Mutating an antibody Fv against an E3 ubiquitin-protein ligase

Target sequence: MQIKPVCPICGEVYGTMWGAQPEGTMEWKVDPHLPLPGYERHGTIVVMYDFPDGIQTSNHPNPGRRYYGCHRRAYLPNTAEGMEVCRLLHKAFQTKLLFTVGQSVTTGMDNCVIWNDIHHKTNTHGGPTNHGYPDPDYLRRVKEELAVKGITTL

Starting heavy and light chains, each numbered sequentially: VH: EVQLVESGGGLVQPGGSLRLSCAASGFYLIVYDIHWVRQAPGKGLEWVASIDAFDDYTSYADSVKGRFTISADTSKNTAYLQMNSLRAEDTAVYYCARDMEDDEDDDGNYKTLDYWGQGTLVTVSS VL: DIQMTQSPSSLSASVGDRVTITCRASQSDRIVVAWYQQKPGKAPKLLIYSNKYLYSGVPSRFSGSRSGTDFTLTISSLQPEDFATYYCQQGLIPLTFGQGTKVEIK

Predicted complex (target, then binder):
Amino acid sequence: MQIKPVCPICGEVYGTMWGAQPEGTMEWKVDPHLPLPGYERHGTIVVMYDFPDGIQTSNHPNPGRRYYGCHRRAYLPNTAEGMEVCRLLHKAFQTKLLFTVGQSVTTGMDNCVIWNDIHHKTNTHGGPTNHGYPDPDYLRRVKEELAVKGITTL
Amino acid sequence: EVQLVESGGGLVQPGGSLRLSCAASGFYLIVYDIHWVRQAPGKGLEWVASIDAFDDYTSYADSVKGRFTISADTSKNTAYLQMNSLRAEDTAVYYCARDMEDDEDDDGNYKTLDYWGQGTLVTVSS
Amino acid sequence: DIQMTQSPSSLSASVGDRVTITCRASQSDRIVVAWYQQKPGKAPKLLIYSNKYLYSGVPSRFSGSRSGTDFTLTISSLQPEDFATYYCQQGLIPLTFGQGTKVEIK
Repeated sequence: MQIKPVCPICGEVYGTMWGAQPEGTMEWKVDPHLPLPGYERHGTIVVMYDFPDGIQTSNHPNPGRRYYGCHRRAYLPNTAEGMEVCRLLHKAFQTKLLFTVGQSVTTGMDNCVIWNDIHHKTNTHGGPTNHGYPDPDYLRRVKEELAVKGITTL
Repeated sequence: EVQLVESGGGLVQPGGSLRLSCAASGFYLIVYDIHWVRQAPGKGLEWVASIDAFDDYTSYADSVKGRFTISADTSKNTAYLQMNSLRAEDTAVYYCARDMEDDEDDDGNYKTLDYWGQGTLVTVSS
Repeated sequence: DIQMTQSPSSLSASVGDRVTITCRASQSDRIVVAWYQQKPGKAPKLLIYSNKYLYSGVPSRFSGSRSGTDFTLTISSLQPEDFATYYCQQGLIPLTFGQGTKVEIK
């Protein structure tokens, strides 16, 4: 069981928060020619997460049962702030905070690797309603989400 | 405008090889997976292979494993299907198709093909 | 591999008819379906994704639904341009298609 290093009065994180993310990998590549609405002059950081299938542990809903992995992309602008967010996501990945095992919202399927509560842009276009760009407040919002988990630049 | 254009089909003898190309325009291969789907004359659709060009993550139908190789060149925005040890049952129209972008609200494992090329005919005959 | 059994293999219908095509999956777990339309000599076109969502530009007379392992494509009022072959597809790699349903003019 993960220890929750959160102040019960103010809600601030005073230690390392660990999540229930299964074993996987995170990679990213910069494509300076891939346009991203709102950042057309900067290109794109393409982030890739890969989780093979595996067996659930005591930190998951159905210990001893299998879980089904996934292979997911996300997009950040290739700016200083976009790269800052990429590094914060990597830190959150290392402390097991970005994904979990649970039920898919769209399909209702159990025992899947799914996004936890840190929101990603999974589309390049279509604006906020389609998890895409342009979305001028997204980098600020995701940094706030990460900060709730104790993931900051400091 | 999204377009996929297949080329490289033709007549080939059993045991021979062909390389198919899928030139993509209006989108970037680093963003979208590419699939090959074939259709034998008068028959239904059969999935063949897929690739994620970001990391060359590939998958194959059992009927073609070890004989076919899918690849991608993101600098040319083009995917390829290398077909070796061809058999008569490989005779088909070969389509390349684009996988839809991911949806944050699902688990990301379910594939849907939103754009298809015109197809290229491969005939394997003595 | 997941098998998709599509029925009927063909049907005859008149303009204005309600048409229903069914695919049955070989398992109840991990099935999400897309539907495609194919006209002779042409590539398939996406109609429905994720069981029930209408793809952009597809007329609203097309709809999709699921009941258990049965997945259904419905055309509420058949139009002349709807005479084609229809395929279901389950979305897990390796992808599999139903054998198709040819909708013909009566």

None of these antibodies was made or assayed, and every structure and binding effect is a prediction.

Round 1. Heavy Asp52Tyr was predicted to be unfavorable for binding. In CDR-H2, the aspartate had formed a hydrogen bond with target His71 and a salt bridge with target Arg73. Tyrosine merely lay against the arginine, suggesting that a bulky, neutral ring was a poor substitute for negative charge. The starting design remained the current lead.

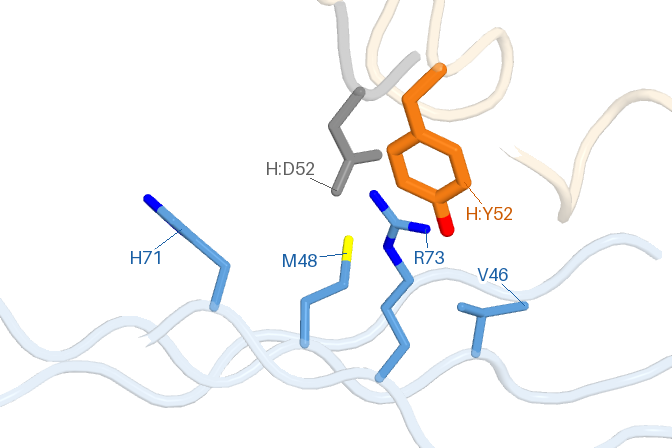
Heavy Asp52Tyr near target His71 and Arg73, with the old side chain gray, the new one orange and target residues blue. In every panel, a dashed line is a polar contact in that particular model; only those that persist from model to model count as bonds in the text.

Round 2. With heavy Tyr28Ile, predicted binding deteriorated sharply. This CDR-H1 tyrosine had rested on target Leu34 and Pro35, a nonpolar patch of the kind that suits an aromatic ring. The variant could not be placed reliably on the target, so losing that broad ring surface was only a possible explanation.

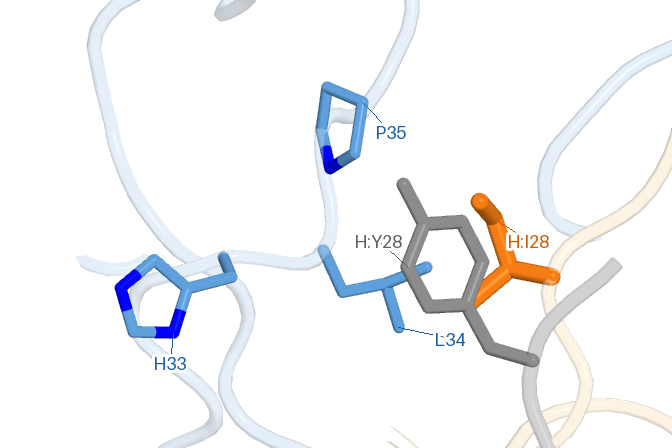
Heavy Tyr28Ile beside target His33, Leu34 and Pro35.

Round 3. Next to the current lead, the heavy Asp33Glu and Asp103Glu variant was predicted to bind about equally well. Both longer side chains only grazed the target: position 33 lost its salt bridge to target Arg73, and position 103 its backbone hydrogen bond to target Arg72. A new hydrogen bond from heavy Asp106 to target Ser104 may have compensated. Neither mutation was kept.

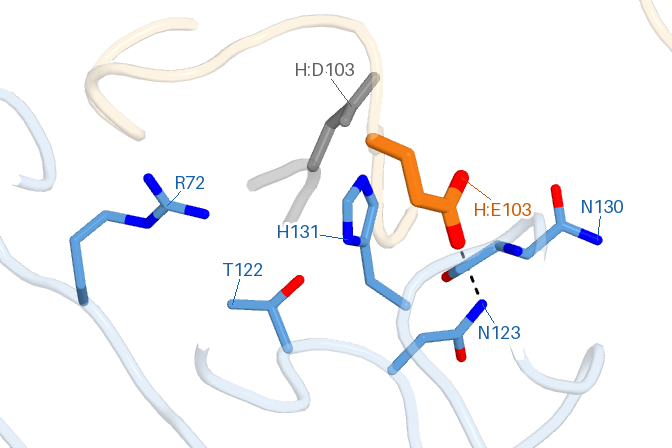
Heavy Asp103Glu near target Arg72, Asn123 and Asn130.

Round 4. For heavy Asp106Asn, the computed binding outlook was negative. The neutral amide preserved this CDR-H3 residue's backbone hydrogen bond to target Arg72, but lost the salt bridge to that arginine and the packing against target Thr106. Nearby heavy Asp107 and Tyr110 also lost contacts, so the cost may have involved the surrounding loop as well as charge.

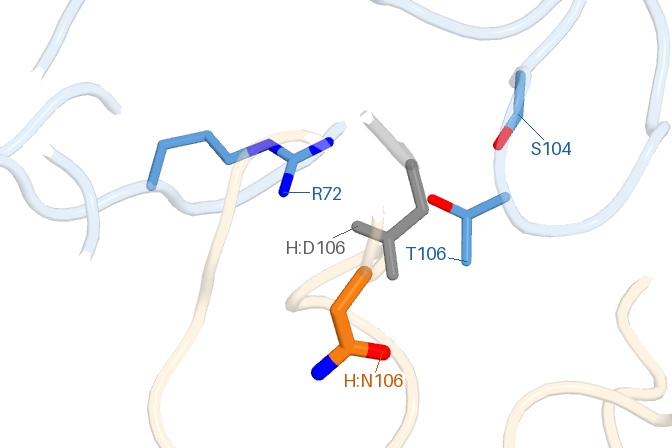
Heavy Asp106Asn with target Arg72, Ser104 and Thr106.

Round 5. Heavy Asp107Asn was modelled as an affinity-reducing change. Aspartate had lain against target Ser104 and Cys112, whereas asparagine touched target Cys70 and Cys112. That small shift did not explain the result, although removing an acid near target Arg72 might have weakened longer-range attraction.

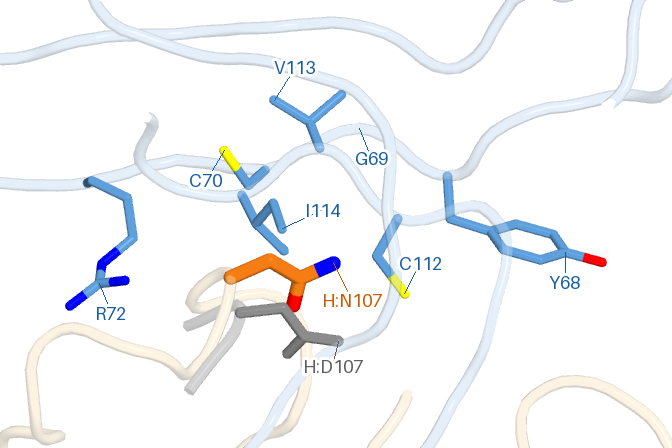
Heavy Asp107Asn among target Cys70, Arg72 and Cys112.

Round 6. Heavy Asp52Ser and Asp107Tyr together were predicted to be unfavorable. Serine gave up the bonds to target His71 and Arg73. Tyrosine kept the contacts with target Ser104 and Cys112 and added Cys70, while heavy Tyr110 came away from target Thr107. Losing two acids plausibly outweighed the added packing, but their effects could not be separated.

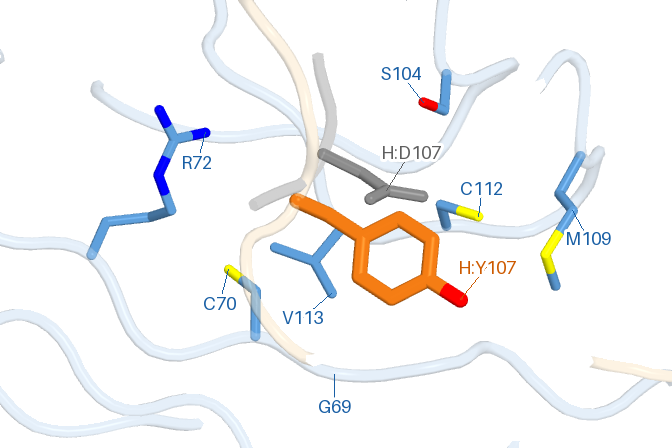
Heavy Asp107Tyr near target Cys70, Ser104 and Cys112.

Round 7. With heavy Asp52Leu and Asn109Met, expected binding fell steeply. Besides Asp52's bonds, the current lead had a hydrogen bond from heavy Asn109 to the backbone of target Gly69, and packing on target Cys70. Nonpolar side chains are poor replacements for such polar groups, but no dependable complex emerged to show which mutation mattered more.

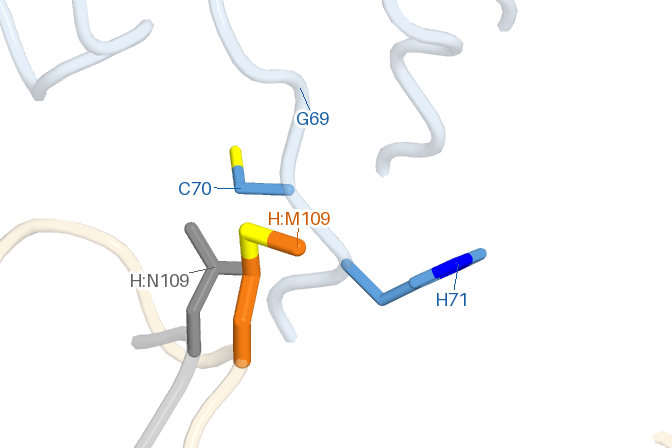
Heavy Asn109Met beside target Gly69, Cys70 and His71.

Round 8. Compared with the current lead, the heavy Asp33Glu and light Asp29Asn variant bound about as well in the prediction. Glutamate again lost the salt bridge to target Arg73, while light position 29 hardly reached the target in either form. New hydrogen bonds from heavy Tyr28 and Asp106 to the target backbone may have balanced the loss. The pair was not retained.

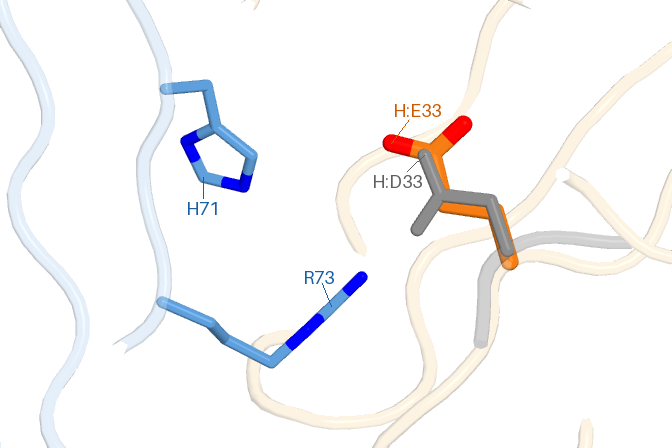
Heavy Asp33Glu near target His71 and Arg73.

Round 9. For heavy Asp55Glu with Glu101Asp, the predicted outlook was neutral. Position 55, previously almost out of contact, reached target Met48, His71 and Arg73. The shortened residue 101 traded a hydrogen bond to the backbone of target Thr124 for one to target Asn130, and heavy Phe54 lost several contacts. Gains and losses apparently cancelled, leaving the current lead unchanged.

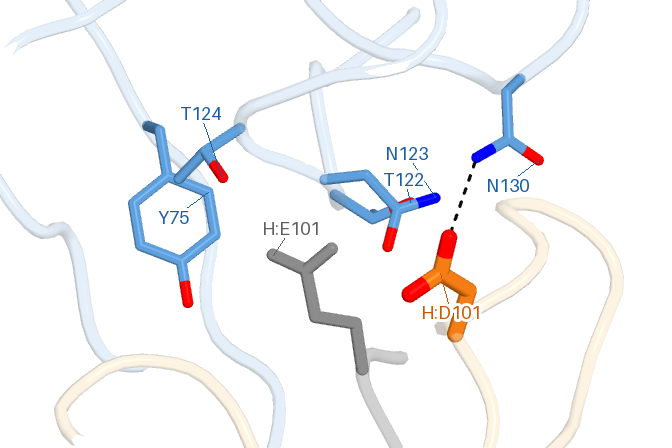
Heavy Glu101Asp with target Asn123, Thr124 and Asn130.

Round 10. Heavy Tyr32Phe was computed to be an affinity-neutral change and was not kept. Both rings only brushed target Arg73, so the hydroxyl of this CDR-H1 tyrosine probably contributed little.

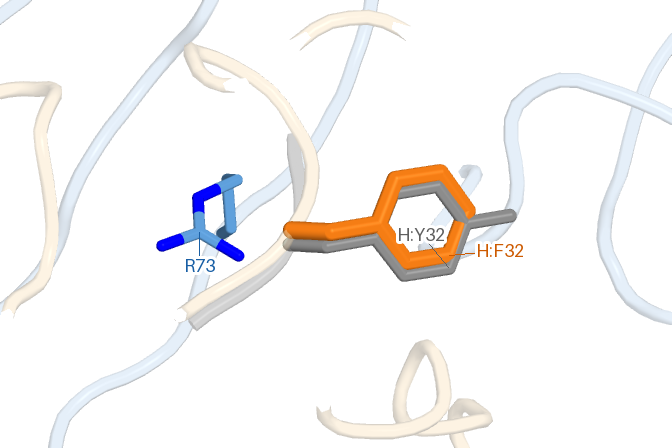
Heavy Tyr32Phe beside target Arg73.

Round 11. Heavy Asp55Glu alone was predicted to be favorable and became the current lead. One extra methylene apparently gave the acid enough reach to pack against target Met48 and His71, hydrogen-bond to that histidine and form a salt bridge with target Arg73. Heavy Asp33 lost its own bridge to that arginine. The comparison with round 9 suggested that Glu101Asp had masked the benefit.

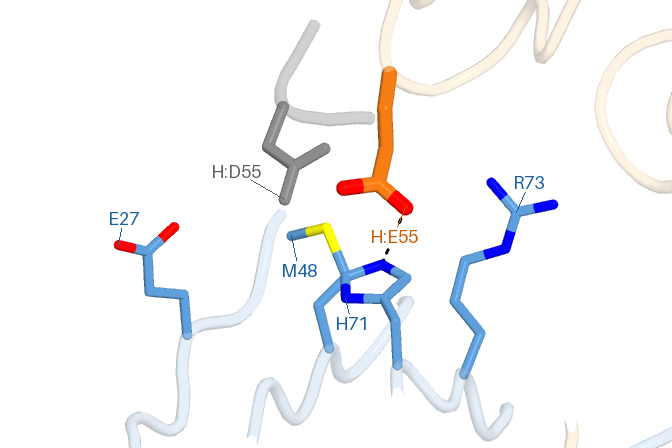
Heavy Asp55Glu among target Met48, His71 and Arg73.

Round 12. With heavy Glu101Asp and Asp107Asn, modelled binding deteriorated. The shorter residue 101 largely withdrew from target Asn123, while residue 107 moved from target Cys112 toward Gly69 and Cys70. Heavy residues 102, 103 and 104 each lost a backbone hydrogen bond, hinting that CDR-H3 had shifted. Earlier rounds had cast doubt on both mutations.

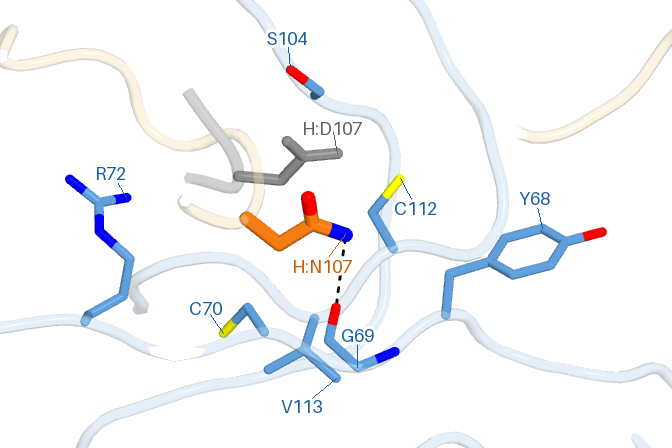
Heavy Asp107Asn near target Gly69, Cys70 and Cys112.

Round 13. Next to the current lead, the heavy Val31Ala and Asp102Ala variant was predicted to bind far worse. Both alanines made backbone hydrogen bonds, but position 31 exchanged packing on target Leu34 and Thr124 for Tyr75. Heavy Glu55 and Asp106 lost their salt bridges to target Arg73 and Arg72, respectively, although heavy Asp33 regained its own. Reduced bulk, reduced charge or both could have been responsible.

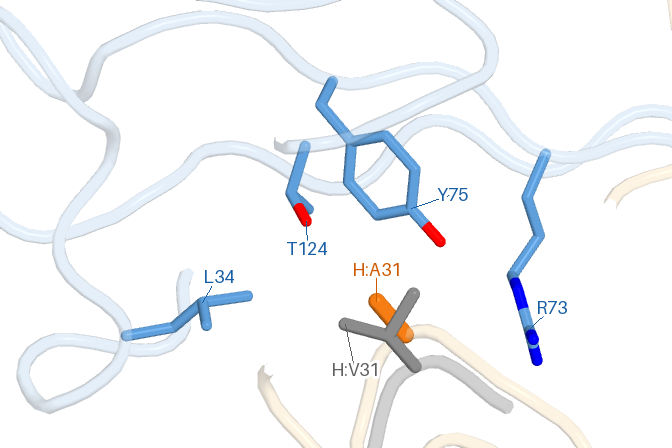
Heavy Val31Ala with target Leu34, Arg73, Tyr75 and Thr124.

Round 14. For heavy Ile30Thr with Tyr57Lys, the predicted outlook was positive, and both joined the current lead. Threonine replaced packing on target Leu34 with a hydrogen bond to target Asp31, and heavy Phe54 recovered a backbone hydrogen bond to target Lys29. Position 57 had little contact before or after. The new hydroxyl offered a plausible explanation, but neither mutation was tried alone.

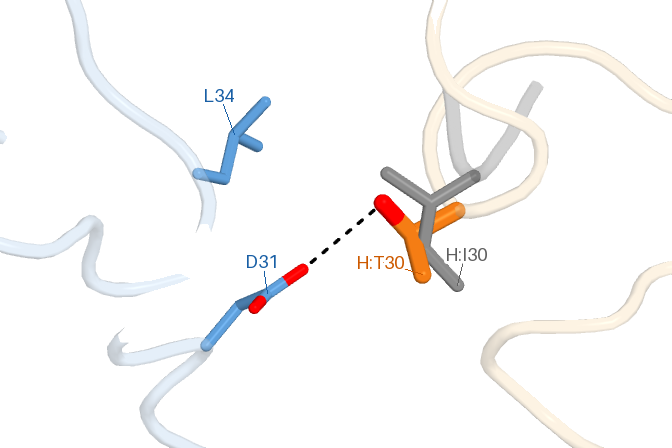
Heavy Ile30Thr near target Asp31 and Leu34.

Round 15. Heavy Gly108Thr with Asn109Arg was modelled as affinity-reducing. Threonine added hydrogen bonds to target His71, and arginine kept the bond to the target Gly69 backbone. However, heavy Glu55 lost its hold on target His71, and heavy Asp102 its salt bridge to target Arg72. The new contacts seemed to displace useful ones, and added positive charge may have suited this basic patch poorly.

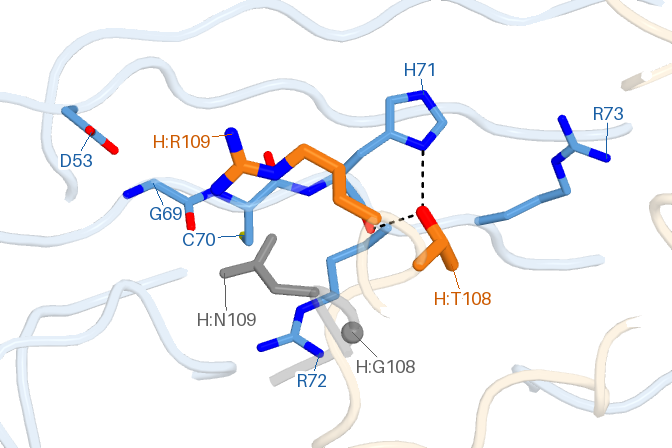
Heavy Gly108Thr and Asn109Arg beside target Gly69, His71 and Arg72.

Round 16. Heavy Asp106Gly was predicted to be neutral and was not adopted. Glycine lost the packing on target Thr106 but kept the backbone hydrogen bond to target Arg72. Unlike in round 4, Asp106 had no salt bridge to lose, since heavy Asp102 paired with that arginine in the current lead. This may explain why removing the charge was tolerated here.

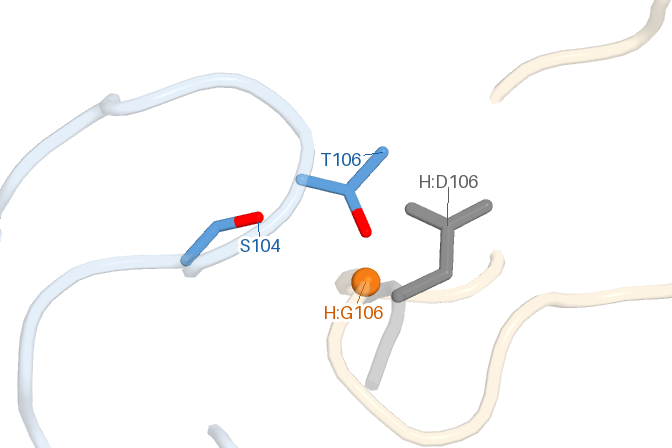
Heavy Asp106Gly near target Ser104 and Thr106.

The best design came from round 14 and carried heavy Ile30Thr, Asp55Glu and Tyr57Lys. It was predicted to bind far better than the start, with a confidently modelled interface.

Final sequences: VH: EVQLVESGGGLVQPGGSLRLSCAASGFYLTVYDIHWVRQAPGKGLEWVASIDAFEDKTSYADSVKGRFTISADTSKNTAYLQMNSLRAEDTAVYYCARDMEDDEDDDGNYKTLDYWGQGTLVTVSS VL: DIQMTQSPSSLSASVGDRVTITCRASQSDRIVVAWYQQKPGKAPKLLIYSNKYLYSGVPSRFSGSRSGTDFTLTISSLQPEDFATYYCQQGLIPLTFGQGTKVEIK

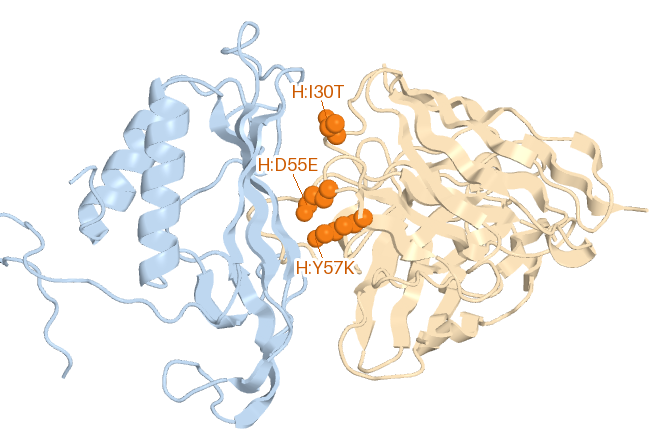
The whole final complex, with the target pale blue, the binder pale orange and the side chains that differ from the start as orange spheres.

Above all, the predictions favored well-placed acids around target His71, Arg72 and Arg73: aspartate at heavy 52, the longer glutamate at heavy 55, and a CDR-H3 acid paired with Arg72. They also supported keeping heavy Asp107 and, less directly, Glu101. Threonine at heavy 30 appeared to suit target Asp31, though it was tried only with Lys57.

Around this charged center, the models favored heavy Tyr28 on target Leu34 and Pro35, with heavy Val31 also against Leu34. Heavy Asn109 supplied a polar partner for the target Gly69 backbone. Heavy Phe54 covered target Val46 and Met48, heavy Glu104 contacted target Trp115 and His131, and light Arg30 paired with target Asp53, but these three were never varied.

The predictions argued against neutralizing heavy 52 or 107, replacing the ring at heavy 28 with isoleucine, trimming heavy 31 and 102 together, or enlarging heavy 108 and 109 together at the expense of existing bonds to target His71 and Arg72.